The target was the bacterial UPF0235 protein A3A21_02210.

Target sequence: MKIYVRAKPKSKKEYVKKLDEIHFEVAVREPPEDGKANQAVIKKLKEYFNLTFADISLVSGNTSKEKVFEINKDV

Starting minibinder: SSRRMRRKGRMLLRKMRQLKQQGFSKEQIAKMLAEMIAEMAQGKVEEEEDEEEVSEEELYQEARQQLGPPYAKRLMNRYQYLKRLQ

Co-folded model of the target and the binder:
């Protein structure tokens, strides 16, 4: 299952907002540089969906705020 | 079992390669793999039945190449601890 995430790095508030069944907005405090925001977004999604690192991978959008993740678990 | 452990080794190797392709630093990859091993130790990670196996030696050689010797050694120490828990 693929989900589409709009990342908001350097946010004062951290959250996961469900926009629809496959679209999410994820705000994190970490900056976008050096993969810091990506790592934080993964952590937030793991918490939101109750996943392990084995269950989630970044498929595209490594350097973009628009990201696609693959989830290998029924959510 | 030993087969299950070698499947966990393949999962770690695959994740290491994915994280490297995604541009994470060696330090970040090592930290994420350590967390994944902790999740495995807690029984939170299910192996896929068709997951291929990797030997401990193969995992170490890949880790040494991708992460460098100090991080590779730390990973293998955690992997050995997980192996004792199985």

All structures and binding effects here were computed, and would need experiments to confirm them.

The first candidate, Lys15 to Tyr in the binder's first helix, was predicted to bind far more weakly than the starting design, which served as the reference. Lysine had hydrogen-bonded to the target backbone at Phe53 and Ile56, whereas tyrosine gave no reliable bound structure. An amino group on a flexible chain probably suited those backbone carbonyls better than a rigid ring.

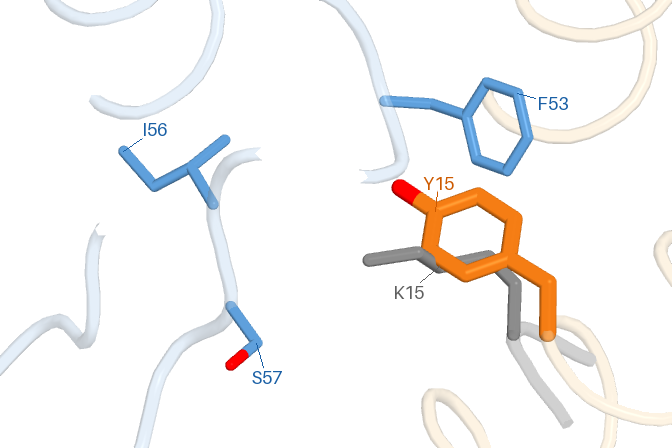
Lys15 to Tyr, with the old side chain in gray, the new one in orange and target residues Phe53, Ile56 and Ser57 in blue. Throughout, dashed lines are the polar contacts of just the one model drawn; some don't hold up in repeat predictions, and the text doesn't count them.

Lys31 to Gln, in the binder's second helix, came out as strongly affinity-enhancing in the prediction. Lysine had only grazed the target's Gln39, while glutamine hydrogen-bonded to it. An amide can both donate and accept, which plausibly made it the better partner for another amide. This candidate became the reference.

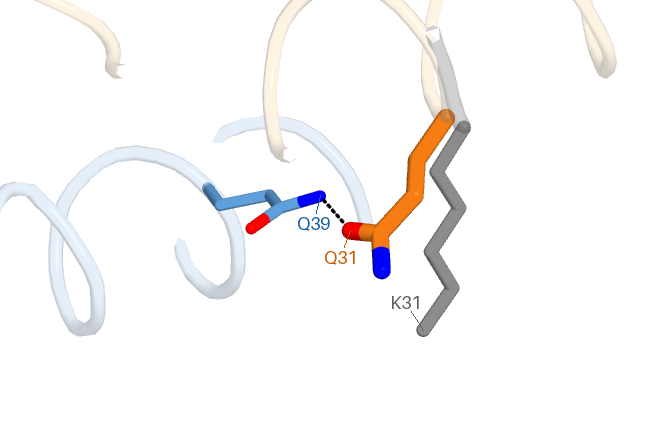
Lys31 to Gln beside the target's Gln39.

Modelled against the target, Gln22 to Tyr in the binder's first helix showed a loss in affinity. Glutamine had rested against target Leu58 and hydrogen-bonded to its backbone. Tyrosine spread across Leu58, Val59 and Asn62 and bonded to the Val59 backbone instead, while binder Gln18 gained a hydrogen bond to target Ser57. These additions apparently did not make up for the lost Leu58 bond.

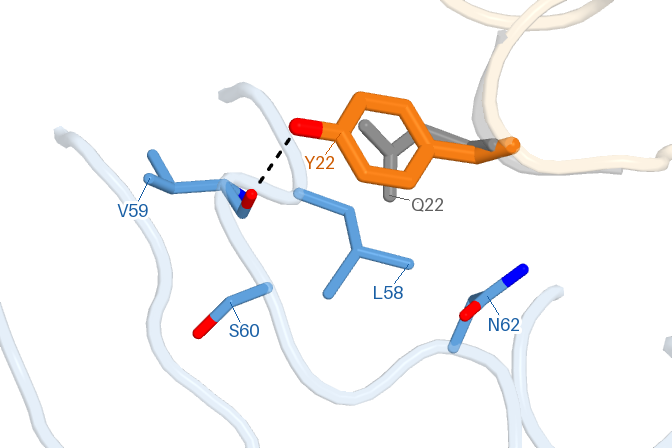
Gln22 to Tyr near target residues Leu58, Val59, Ser60 and Asn62.

Glu39 to Lys in the binder's second helix greatly weakened predicted binding. Glutamate had formed a salt bridge with target Lys46, touched Thr52 and hydrogen-bonded to the Phe53 backbone. The lysine variant could not be placed with confidence, presumably because it set one positive charge against another.

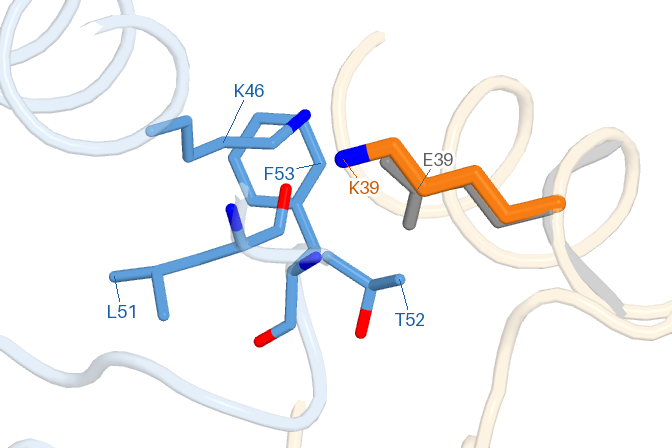
Glu39 to Lys, laid onto the earlier design's pose, with target Lys46, Thr52 and Phe53.

The binder's Gln22 to Leu variant was expected to bind much more weakly than the reference. Leucine lay against target Leu58 and Asn62 and kept the main-chain bond to Asn62, but its hydrocarbon side chain could not hydrogen-bond to the Leu58 backbone. That loss seemed to outweigh new bonds from binder Lys15 and Gln18 to target Ser57.

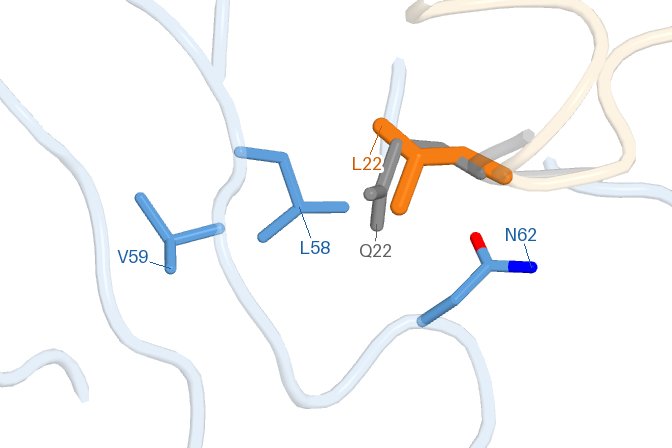
Gln22 to Leu alongside target Leu58, Val59 and Asn62.

For Lys15 to Trp in the binder, the computed effect was sharply affinity-reducing. As with tyrosine, no trustworthy complex emerged. The bulky indole was probably a poor substitute for lysine's amino group at the backbone of target Phe53 and Ile56.

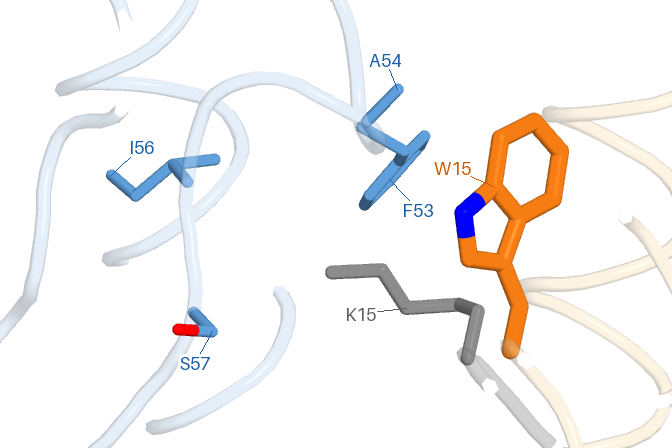
Lys15 to Trp with target Phe53, Ala54, Ile56 and Ser57.

Binder variant Gln22 to Asn gave a large gain in predicted affinity. Asparagine preserved both the packing against target Leu58 and the bond to its backbone, and now bonded to Asn62 through its side chain instead of its main chain. The shorter amide seemed to fit this spot better. Binder Gln18 also bonded to target Ser57, though it had done so in the weaker tyrosine and leucine variants too. This candidate, carrying Asn22 and Gln31, became the reference.

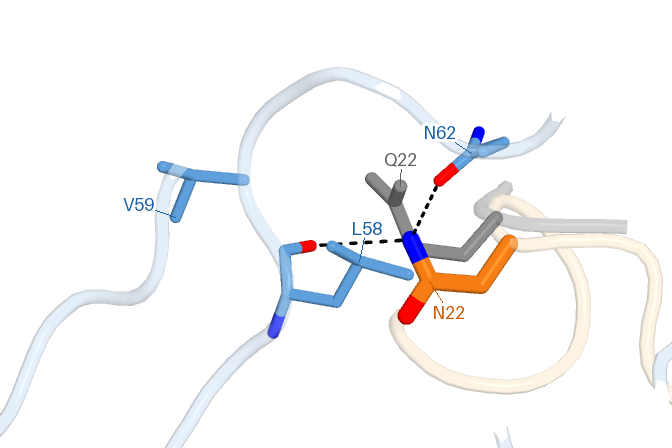
Gln22 to Asn next to target Leu58, Val59 and Asn62.

Lys44 to Ile, in a binder loop, weakened modelled binding. Lysine had scarcely reached target Thr52, and isoleucine settled against it. The closer contact did not explain the loss.

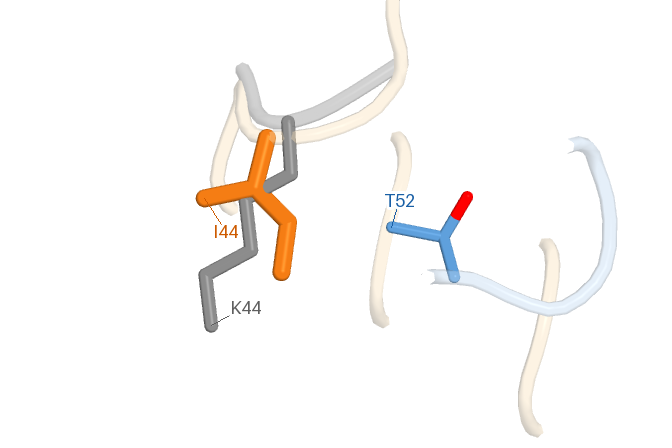
Lys44 to Ile beside the target's Thr52.

Phe24 to Thr, in the loop between the binder's first and second helices, was predicted to bind far more weakly than the reference. The phenyl ring had covered target Gly35, Asn38, Gln39 and Ile42. Threonine yielded no dependable binding mode, and was likely too small and polar for that surface.

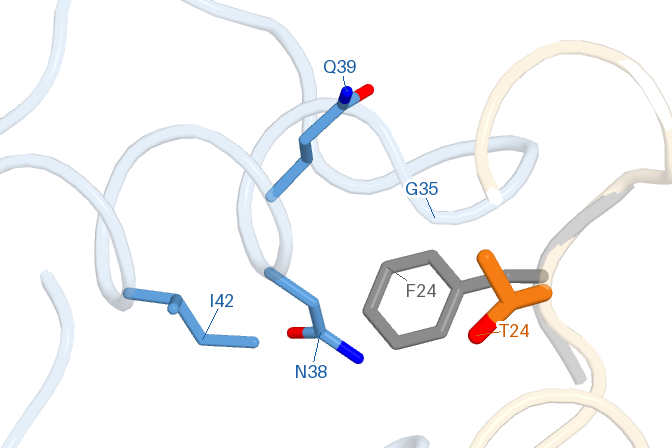
Phe24 to Thr, superimposed on the earlier design's pose, with target Gly35, Asn38, Gln39 and Ile42.

The prediction for binder Glu39 to Asp was reduced affinity. Aspartate retained the salt bridge to target Lys46 and the contact with Thr52, but lost the hydrogen bond to the Phe53 backbone. Together with the larger loss for lysine, this suggested that the position needed both negative charge and glutamate's extra reach.

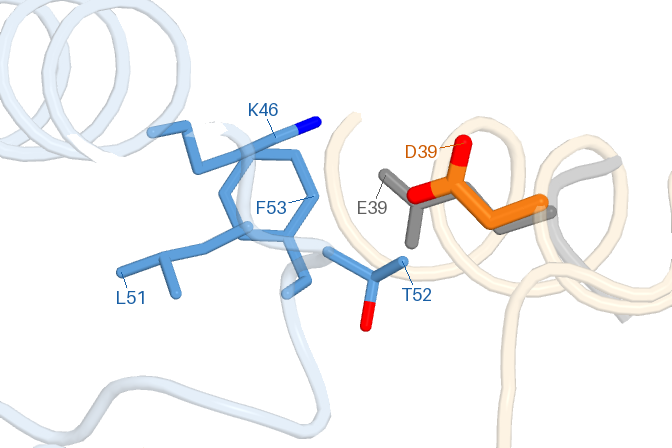
Glu39 to Asp among target Lys46, Leu51, Thr52 and Phe53.

Binder variant Lys15 to Leu showed a large loss in computed affinity. Leucine leaned on target Phe53 but made neither of lysine's backbone bonds, and the bond from binder Gln18 to target Ser57 disappeared as well. Hydrophobic contact apparently could not replace the polar anchoring.

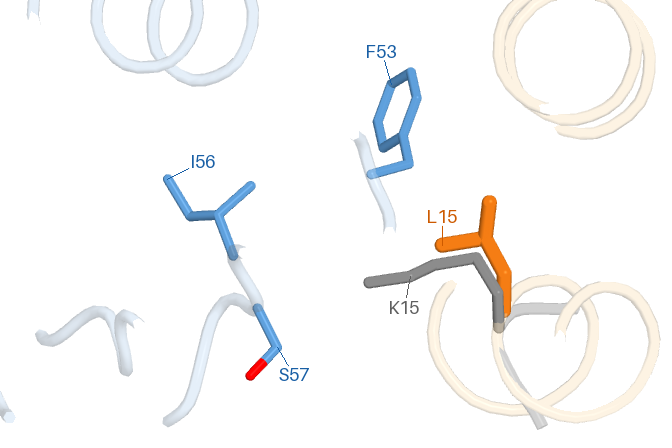
Lys15 to Leu near target Phe53, Ile56 and Ser57.

Phe24 to His in the binder severely weakened predicted binding, leaving no convincing arrangement on the target. Histidine is aromatic, but smaller and much more polar than phenylalanine, so the target patch from Gly35 to Ile42 seemed to need hydrophobicity more than a ring as such.

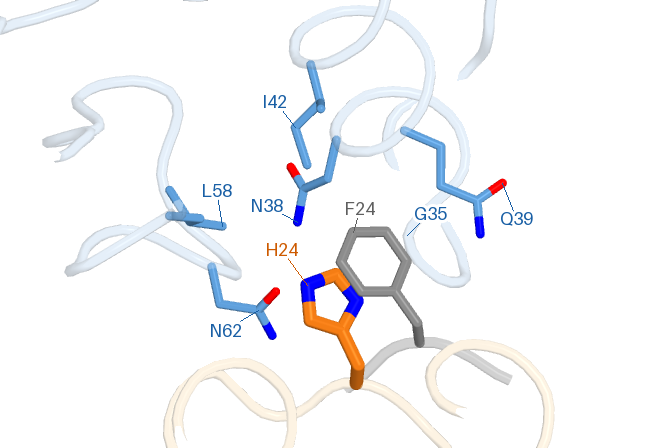
Phe24 to His with target residues including Gly35, Asn38, Gln39 and Ile42.

With Asn22 to Val, the binder was expected to hold the target much less tightly than the reference did. Valine touched target Leu58 and Asn62 but gave up asparagine's side-chain hydrogen bonds, bonding to Asn62 only through its main chain. Binder Lys15 gained a bond to target Ser57, yet Phe24 lost contact with target Ile42 and Gln31 lost its bond to target Gln39, suggesting a disturbance across the interface.

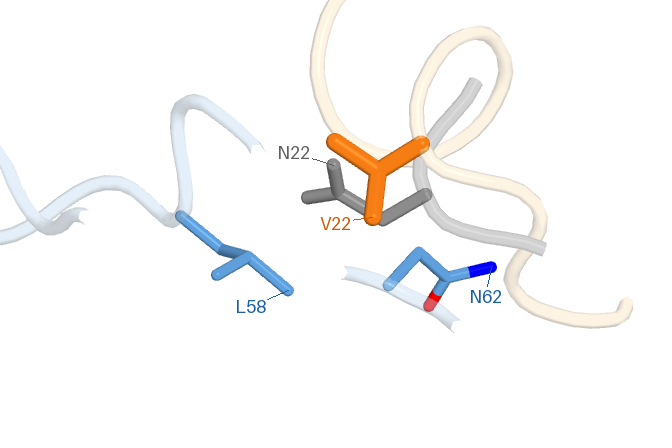
Asn22 to Val beside target Leu58 and Asn62.

Lys15 to Thr in the binder was computed to be strongly affinity-reducing, and its placement on the target was uncertain. Threonine can hydrogen-bond, but being short and uncharged it probably could not reproduce lysine's hold on the backbone of target Phe53 and Ile56.

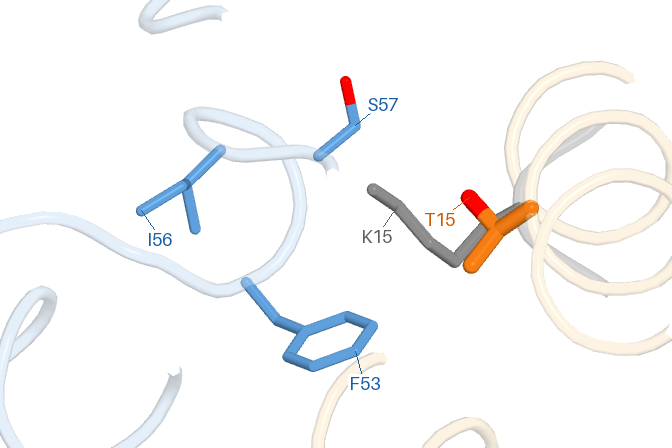
Lys15 to Thr alongside target Phe53, Ile56 and Ser57.

Modelled against the target, binder variant Phe24 to Leu showed essentially no change in affinity. Of the ring's target contacts, leucine kept only Gln39. However, the main chain of binder Asn22 gained a hydrogen bond to target Asn38, and binder Met32 reached target Ile42, which may have compensated. The reference kept Phe24.

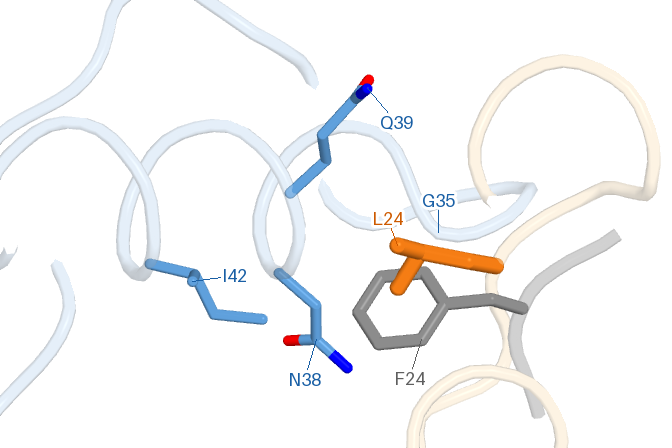
Phe24 to Leu near target Gly35, Asn38, Gln39 and Ile42.

Phe24 to Ser in the binder weakened predicted binding by a wide margin, and no reliable complex was found. Like threonine, serine presumably offered too little nonpolar surface where the ring had covered target Gly35, Asn38, Gln39 and Ile42.

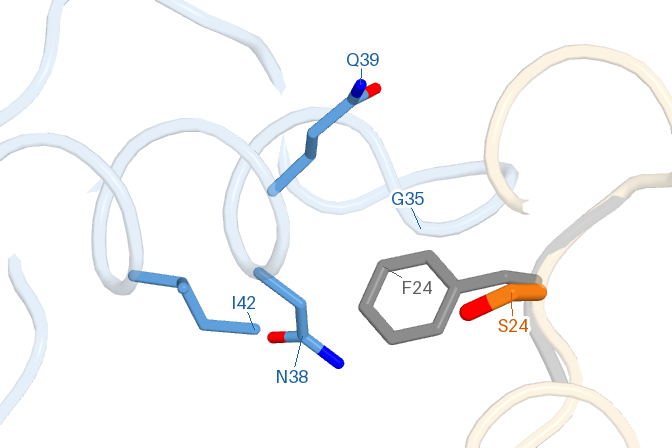
Phe24 to Ser, overlaid on the earlier design's pose, with target Gly35, Asn38, Gln39 and Ile42.

Gln28 to His, in the binder's second helix, was predicted to bind far more weakly than the reference. Glutamine had hydrogen-bonded to the backbone of target Asp34 and rested against Gln39. The histidine variant had no well-defined bound position, perhaps because its rigid ring could not match the flexible amide's geometry.

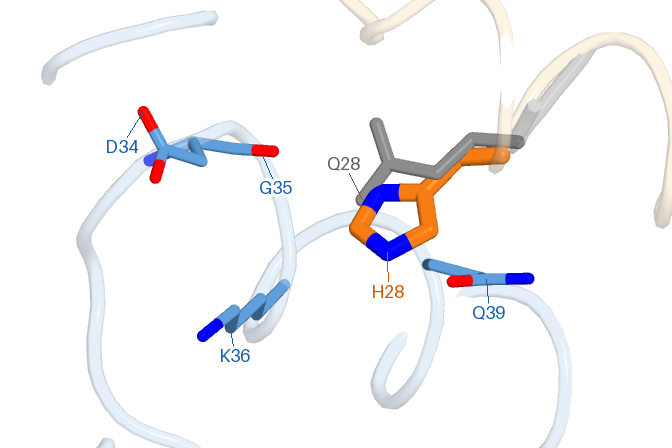
Gln28 to His with target Asp34, Gly35, Lys36 and Gln39.

The best design overall combined Gln22 to Asn with Lys31 to Gln. It had a confidently modelled interface and was predicted to bind far better than the starting design.

Final sequence: SSRRMRRKGRMLLRKMRQLKQNGFSKEQIAQMLAEMIAEMAQGKVEEEEDEEEVSEEELYQEARQQLGPPYAKRLMNRYQYLKRLQ

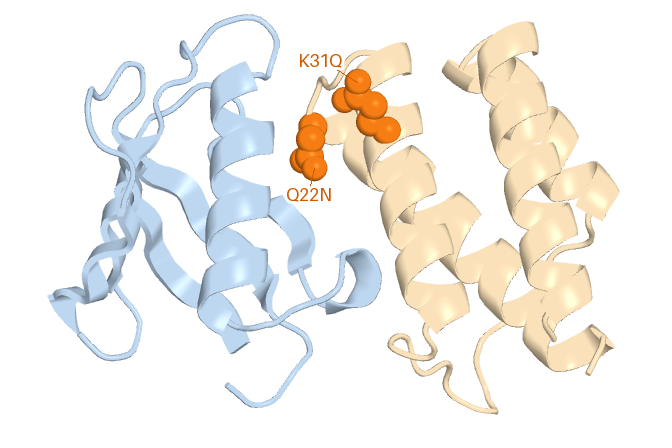
The whole final complex, with the target in pale blue, the binder in pale orange and the substituted Asn22 and Gln31 side chains as orange spheres.

For this target, the predictions favored side chains with the right reach to hydrogen-bond to its backbone: binder Lys15 to Phe53 and Ile56, Asn22 to Leu58, Gln28 to Asp34, and Glu39 to Phe53. Binder position 22 did best with a short amide that also engaged target Asn62, position 31 with an amide facing target Gln39, and position 39 with a long acidic side chain beside target Lys46. Position 24 called for a sizeable hydrophobic residue, either Phe or Leu. Binder Met32, Glu35 and Met36 packed around target Phe53, although they were never varied.

The predictions argued against aromatic, aliphatic or short replacements at binder position 15, losing the amide at 22 or 28, small or polar residues at 24, shortening or reversing the charge of Glu39, and isoleucine at 44. Extra packing did not pay in any candidate where it cost a hydrogen bond to the target's backbone.